# Nanobody substitutions against a phage head-tail connector protein

The target was the phage gp6-like head-tail connector protein from Bacillus.

Target sequence: MLEEVKRYLRIDGDEEDQDIESFINTAKQDLIDAGVNENRLVTDLGKTAIKIIVGSLYDGEESKLSKTLLNIITKLKYCGEAP

Starting nanobody, numbered sequentially along the chain: DVQLVESGGGLVQAGGSLRVSCAASGRTSRIYLMGWFRQAPGKEREFVAAIRWSDGSTYYADSVKGRFTISRDSAKNTVYLQMNSLKPEDTAVYYCAASRFVTDDFYYPEIIVSYWGQGTQVTVSS

In silico complex, binder last:
Amino acid sequence: MLEEVKRYLRIDGDEEDQDIESFINTAKQDLIDAGVNENRLVTDLGKTAIKIIVGSLYDGEESKLSKTLLNIITKLKYCGEAP
Amino acid sequence: DVQLVESGGGLVQAGGSLRVSCAASGRTSRIYLMGWFRQAPGKEREFVAAIRWSDGSTYYADSVKGRFTISRDSAKNTVYLQMNSLKPEDTAVYYCAASRFVTDDFYYPEIIVSYWGQGTQVTVSS
């Protein structure tokens, strides 16, 4: 997951690896707290949600909910049964 | 690991006022949005009001704008909903909600609520 997130954020080198791992763990917990099953976090859709949230945390922002992220969380909670 | 306890509900005449409160306890350090939803009998639960914890920004459903005011006491981890000019259609169970997410365009989608209170009944008689 670390390397996928670094590629998504276009981060080179290893200097921030510990901070990025911490952000990944925070993103996972925020999704679980919102009712996403932990087993959905290893899916491609789950990883996409994690990357988006880590991007916000990396920029020093709160876990911000975009319309894109809301749609992804909806699909994650209802097994892809989005309206 | 977060508990939300509502208080202040009751019976009030139309045109009257009521204040409900919600105290948060437990692991509150990453709660970024708190607010209120309500559910009338036979209806879906609907958004009422929310407050962003970082800057105190407030958001309201159109049906309550100008009548309801949400506020907070950050030292007590408590939010308040002041309800003025109450109407019979405001009769509902009012639920406190807390979230690990904030939104840009405010409506607080129920799907991202992390913690709910047990609810407090507000009844507005005609």

All structures and changes in binding were computed, not measured.

## Design 1: R to S at position 100, F to S at 101, P to R at 109

In the binder's CDR3, R100 contacted target D30 and formed a salt bridge with D33, F101 lay against target D30, I53, S63, L69 and I73, and P109 met target L70. With these substitutions, the binder likely ranked below the running best, the starting sequence. No reliable pose emerged. Lost charge pairing or hydrophobic contact could have been responsible.

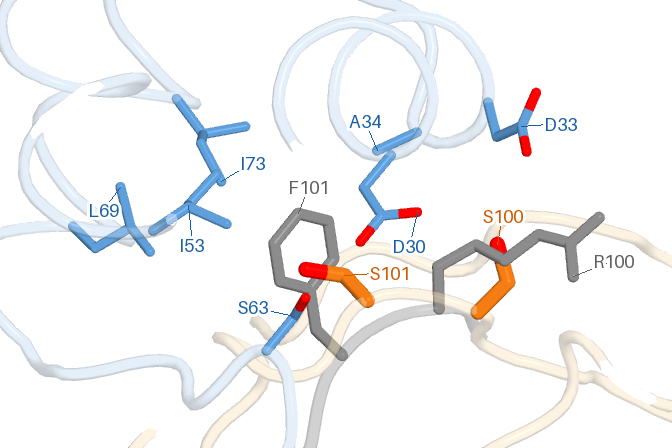
Positions 100 (R to S) and 101 (F to S) overlaid on the earlier pose near target D30, D33 and I73, with old side chains gray, new ones orange and target residues blue. Throughout, dashed lines are the polar contacts of just the one model drawn; the text goes by what most predictions agree on, which may be fewer bonds.

## Design 2: R to Y at position 30

Binder R30, in CDR1, rested on target T26 and paired with target D30. The substitution likely disfavored complex formation and was dropped. The binding mode became uncertain, plausibly because neutral tyrosine cannot form a salt bridge.

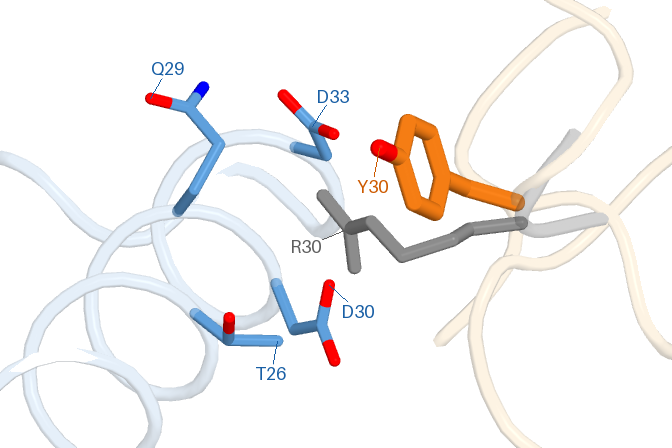
R to Y at position 30, overlaid on the earlier pose near target T26 and D30.

## Design 3: F to R at position 101

Binder F101 occupied a largely hydrophobic site that included target I53, L69 and I73. Weaker binding was computed for this substitution, which was discarded. Arginine yielded no dependable pose, probably because burying a charge among aliphatic side chains is costly.

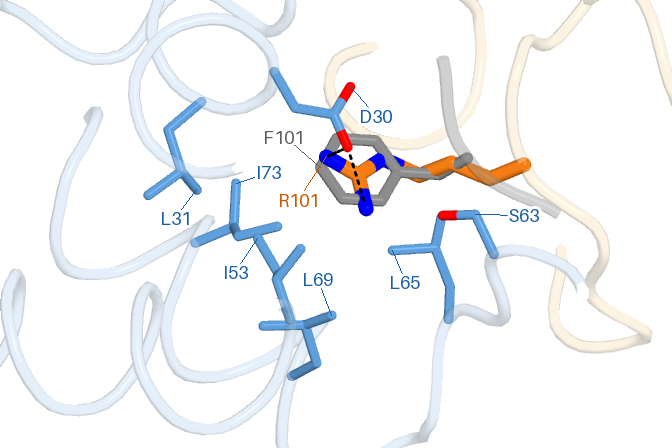
F to R at position 101, with target I53, L69 and I73.

## Design 4: P to L at position 109, I to G at 111, I to L at 112

Binder P109 and I112 touched target L70 and L65, respectively; I111 contacted target T74, K77 and Y78, with a backbone hydrogen bond to K77. When these substitutions were modeled, the complex was destabilized, and they were rejected. The pose was unresolved. Glycine may have removed packing and loosened the loop, although its effect was not isolated.

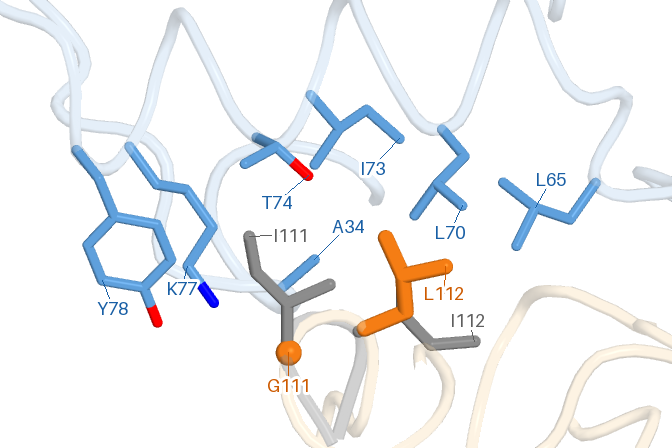
Positions 111 (I to G) and 112 (I to L), with target L65, T74, K77 and Y78.

## Design 5: R to N at position 52, R to Y at 100, F to A at 101

Binder R52, in CDR2, grazed target E62, while R100 paired with target D33 and F101 filled the hydrophobic site. This mutant was predicted to bind less avidly than the running best and was set aside. It could not be placed reliably, perhaps having lost both charge complementarity and nonpolar bulk.

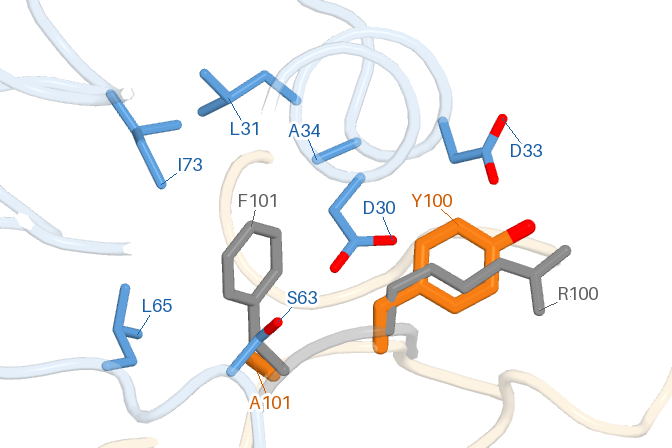
Positions 100 (R to Y) and 101 (F to A), overlaid on the earlier pose near target D33 and I73.

## Design 6: V to M at position 102

Binder V102 lay against target E62 and K64 and made backbone-to-backbone hydrogen bonds with S63 and L65. With methionine, the target was expected to be held about equally tightly, so valine stayed. The backbone bonds survived, whereas the packing and binder S54's hydrogen bond to target E62 disappeared. The main chain appeared to matter more here than the side chain.

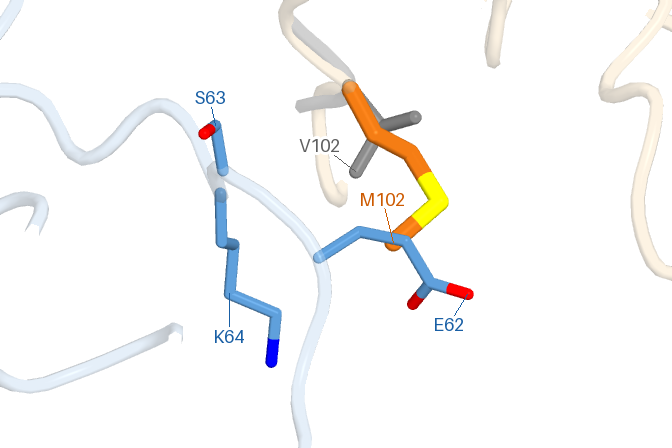
V to M at position 102, with target E62, S63 and K64.

## Design 7: Y to I at position 32, T to R at 58, F to V at 101

Binder Y32, in CDR1, rested on target E62, T58 had no stable contact, and F101 reached target I53 and I73. With these substitutions, the binder likely ranked below the running best, which was retained. No clear pose was found. Valine may have underfilled the hydrophobic site, though the other changes could have contributed.

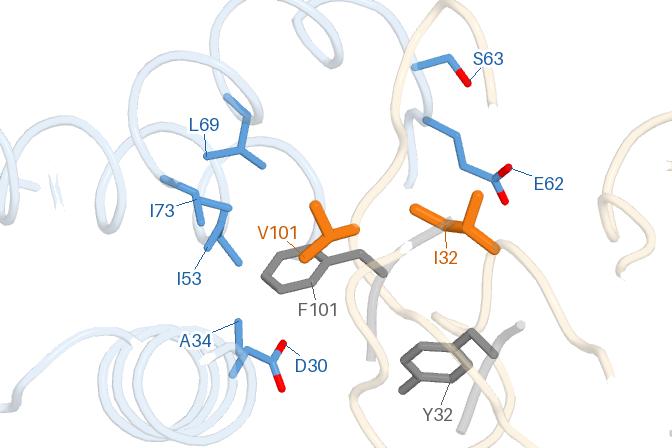
Positions 32 (Y to I) and 101 (F to V), with target I53, E62 and I73.

## Design 8: S to Y at position 114

Binder S114, in CDR3, sat against target D33. The substitution likely disfavored complex formation and was abandoned. The pose became uncertain, possibly because a large ring did not fit where serine had.

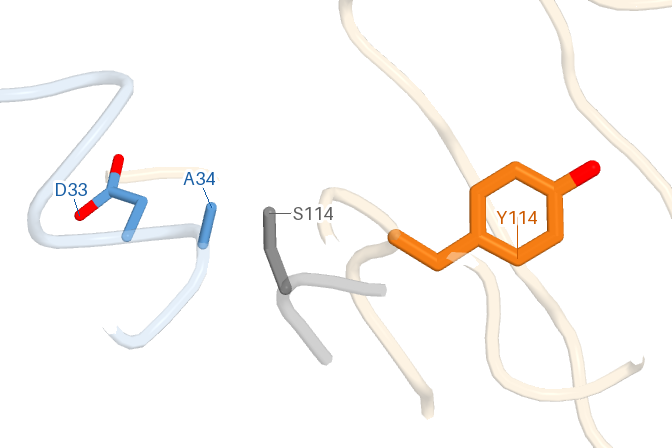
S to Y at position 114, with target D33 and A34.

## Design 9: Y to F at position 115

Binder Y115 only brushed target D33. Computed binding was essentially unaltered, and tyrosine was kept. F115 settled against target D33, and binder Y32 gained contact with target S63. The hydroxyl therefore seemed dispensable in this background.

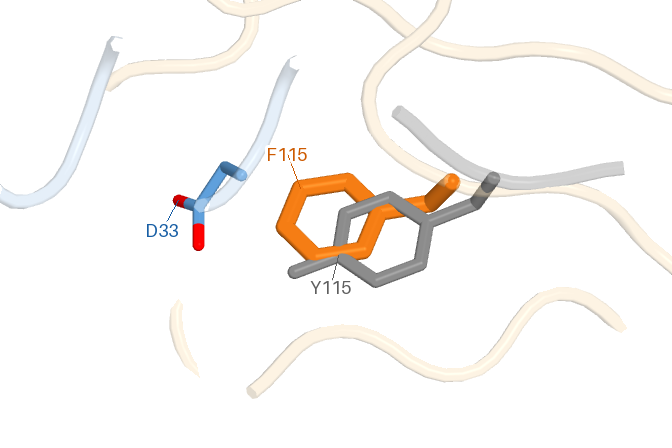
Y to F at position 115, with target D33.

## Design 10: Y to F at position 32, F to V at 101, T to S at 103

Binder Y32 touched target E62, F101 occupied the hydrophobic site, and T103 met target L65. Modeling these substitutions destabilized the complex, and none was adopted. No trustworthy pose resulted. The valine shared with design 7 was a plausible, unproven cause.

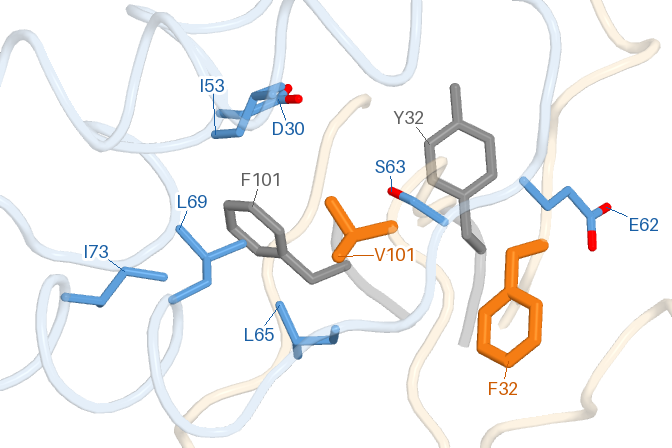
Positions 32 (Y to F) and 101 (F to V), with target I53, E62 and I73.

## Design 11: Y to H at position 107

Binder Y107, in CDR3, made no persistent target contact. The mutant was predicted to bind much as the running best did and was not carried forward. Histidine likewise found no partner, suggesting a peripheral position, although binder F101 gained contact with target L65.

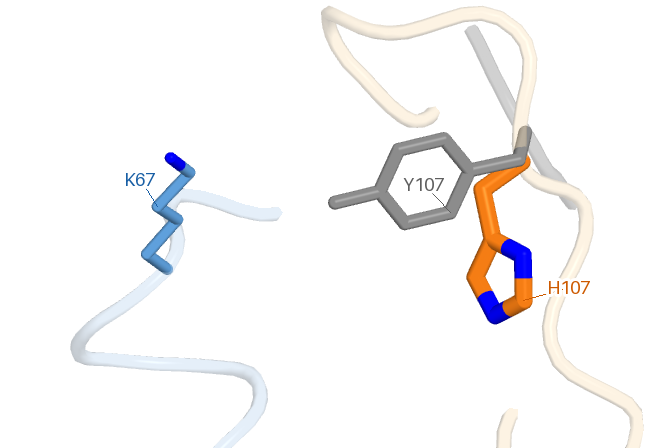
Y to H at position 107, with target K67.

## Design 12: D to S at position 105, V to P at 113, S to D at 114

Binder D105 lightly touched target K67, V113 skimmed target D33 and A34, and S114 rested on D33. Had these substitutions been adopted, the target would likely have been held more weakly. The pose was undetermined. Aspartate may have repelled target D33, or proline may have distorted the loop.

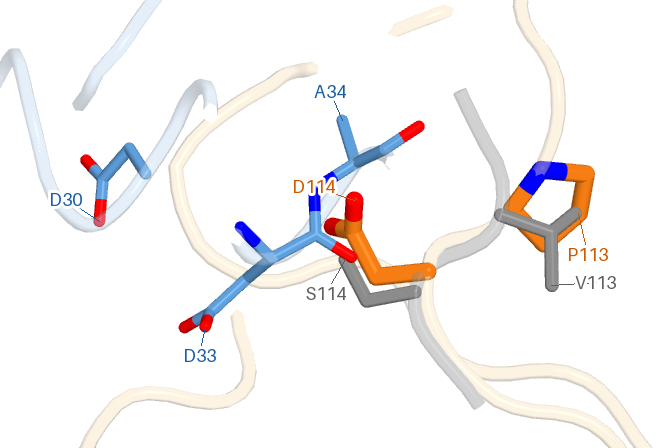
Positions 113 (V to P) and 114 (S to D), overlaid on the earlier pose near target D33 and A34.

## Design 13: Y to A at position 32, S to I at 54, F to M at 101

Binder Y32 contacted target E62, S54 hydrogen-bonded to it, and F101 filled the hydrophobic site. With these substitutions, the binder likely ranked below the running best, which stood. No convincing pose appeared. Flexible methionine may have replaced the ring poorly, but the three effects were inseparable.

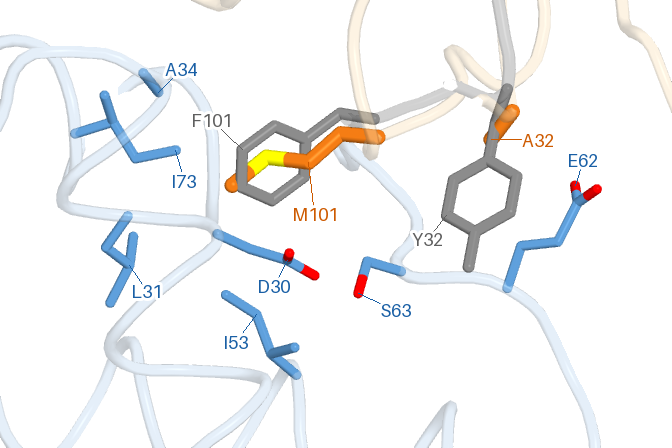
Positions 32 (Y to A) and 101 (F to M), with target I53, E62 and I73.

## Design 14: Y to H at position 115

Binder Y115 had marginal contact with target D33. The substitution likely left complex formation about unaffected and was not retained. Histidine touched target D33 just as lightly, while binder P109 lost contact with target L70. Position 115 apparently tolerated different rings.

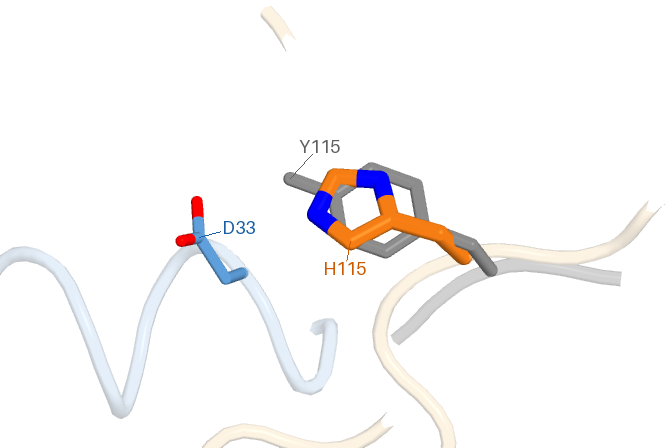
Y to H at position 115, with target D33.

## Design 15: Y to P at position 32

Binder Y32 lay against target E62. Much tighter binding was computed for proline, and this design became the running best. P32 still contacted target E62; binder R27 gained a salt bridge with target D33, and binder S54 lost its hydrogen bond to target E62. These contacts did not readily explain so large a gain, but proline may have constrained CDR1 favorably. Earlier replacements here had all accompanied loss of F101, obscuring their own effects.

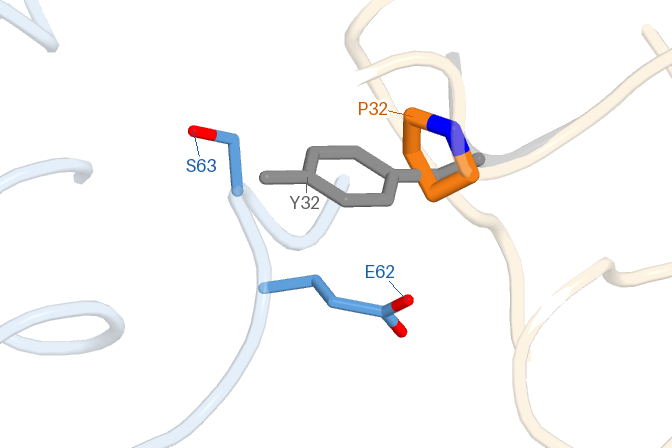
Y to P at position 32, with target E62 and S63.

## Design 16: V to D at position 102, T to I at 103, P to W at 109

In the P32 background, binder V102 contacted target E62 and K64 and bonded to the S63 and L65 backbone; T103 touched target L65, and P109 touched L65 and L70. When these substitutions were modeled, the complex was stabilized, and all three entered the running best.

Binder D102 kept the contact with target K64 and the L65 backbone bond, I103 met target L70, and W109 had no lasting contact. Binder F101 and Y108 gained contacts with target L65 and L70, respectively. Binder R27 lost its salt bridge to target D33, P32 left target E62, and R52 lost a salt bridge to E62 and approached the like-charged target K64. An acid near lysine and added hydrophobic packing may have outweighed these costs, but no substitution could be credited individually.

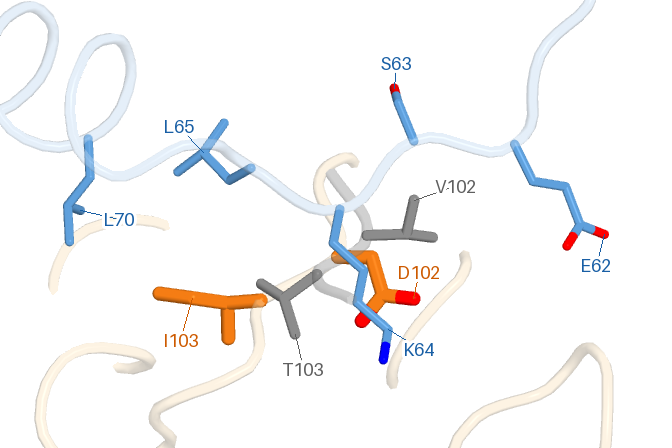
Positions 102 (V to D) and 103 (T to I), with target K64, L65 and L70.

## Design 17: R to Y at position 30

Binder R30 still formed a salt bridge with target D30. The mutant was predicted to bind less avidly than the running best, so arginine remained. Tyrosine made no sustained contact, which, together with design 2, suggested that the charge pair mattered.

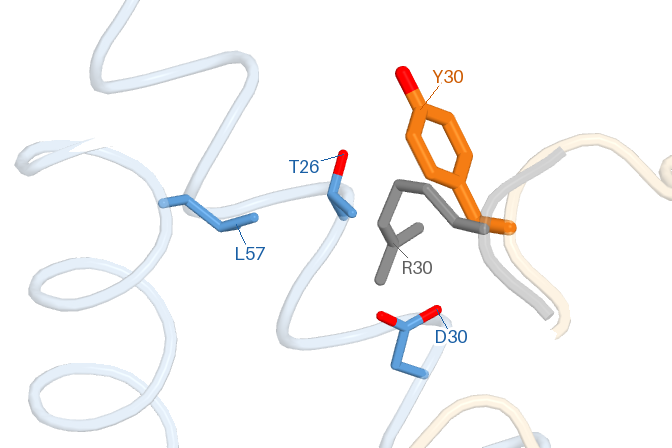
R to Y at position 30, with target T26, D30 and L57.

## Final design and target preferences

Design 16, carrying P32, D102, I103 and W109, was the best overall. It was predicted to bind far better than the starting nanobody, with moderate confidence in the modeled interface.

Final sequence: DVQLVESGGGLVQAGGSLRVSCAASGRTSRIPLMGWFRQAPGKEREFVAAIRWSDGSTYYADSVKGRFTISRDSAKNTVYLQMNSLKPEDTAVYYCAASRFDIDDFYYWEIIVSYWGQGTQVTVSS

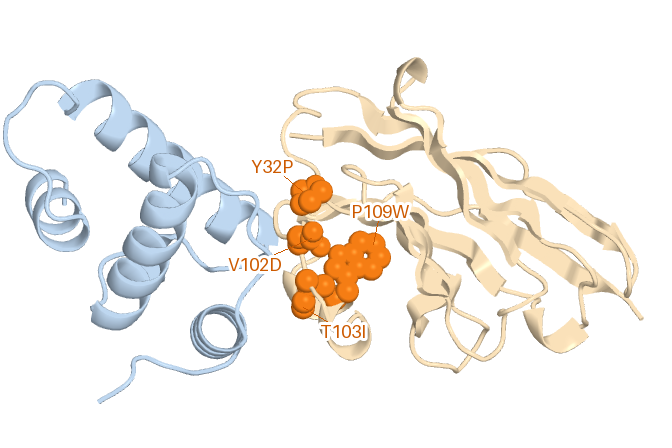
The final complex, with the target pale blue, the binder pale orange and side chains differing from the start as orange spheres.

The predictions favored a CDR3-dominated interface, with phenylalanine at binder position 101 against target I53, L65 and I73. Binder I103 and Y108 covered target L70, and I112 met target L65 and I73. Backbone hydrogen bonds joined binder positions 102 and 111 to target L65 and K77, respectively.

Around this core, the models favored complementary charges: binder R30 and R100 near target D30, and binder D102 and D104 near target K64, although only R30 was tested alone. Proline was preferred at binder position 32 and small serine at 114, whereas 107 and 115 tolerated other rings in the starting background. The predictions argued against tyrosine at binder position 30 or 114, charge at 101 and, less conclusively, smaller or more flexible replacements for F101.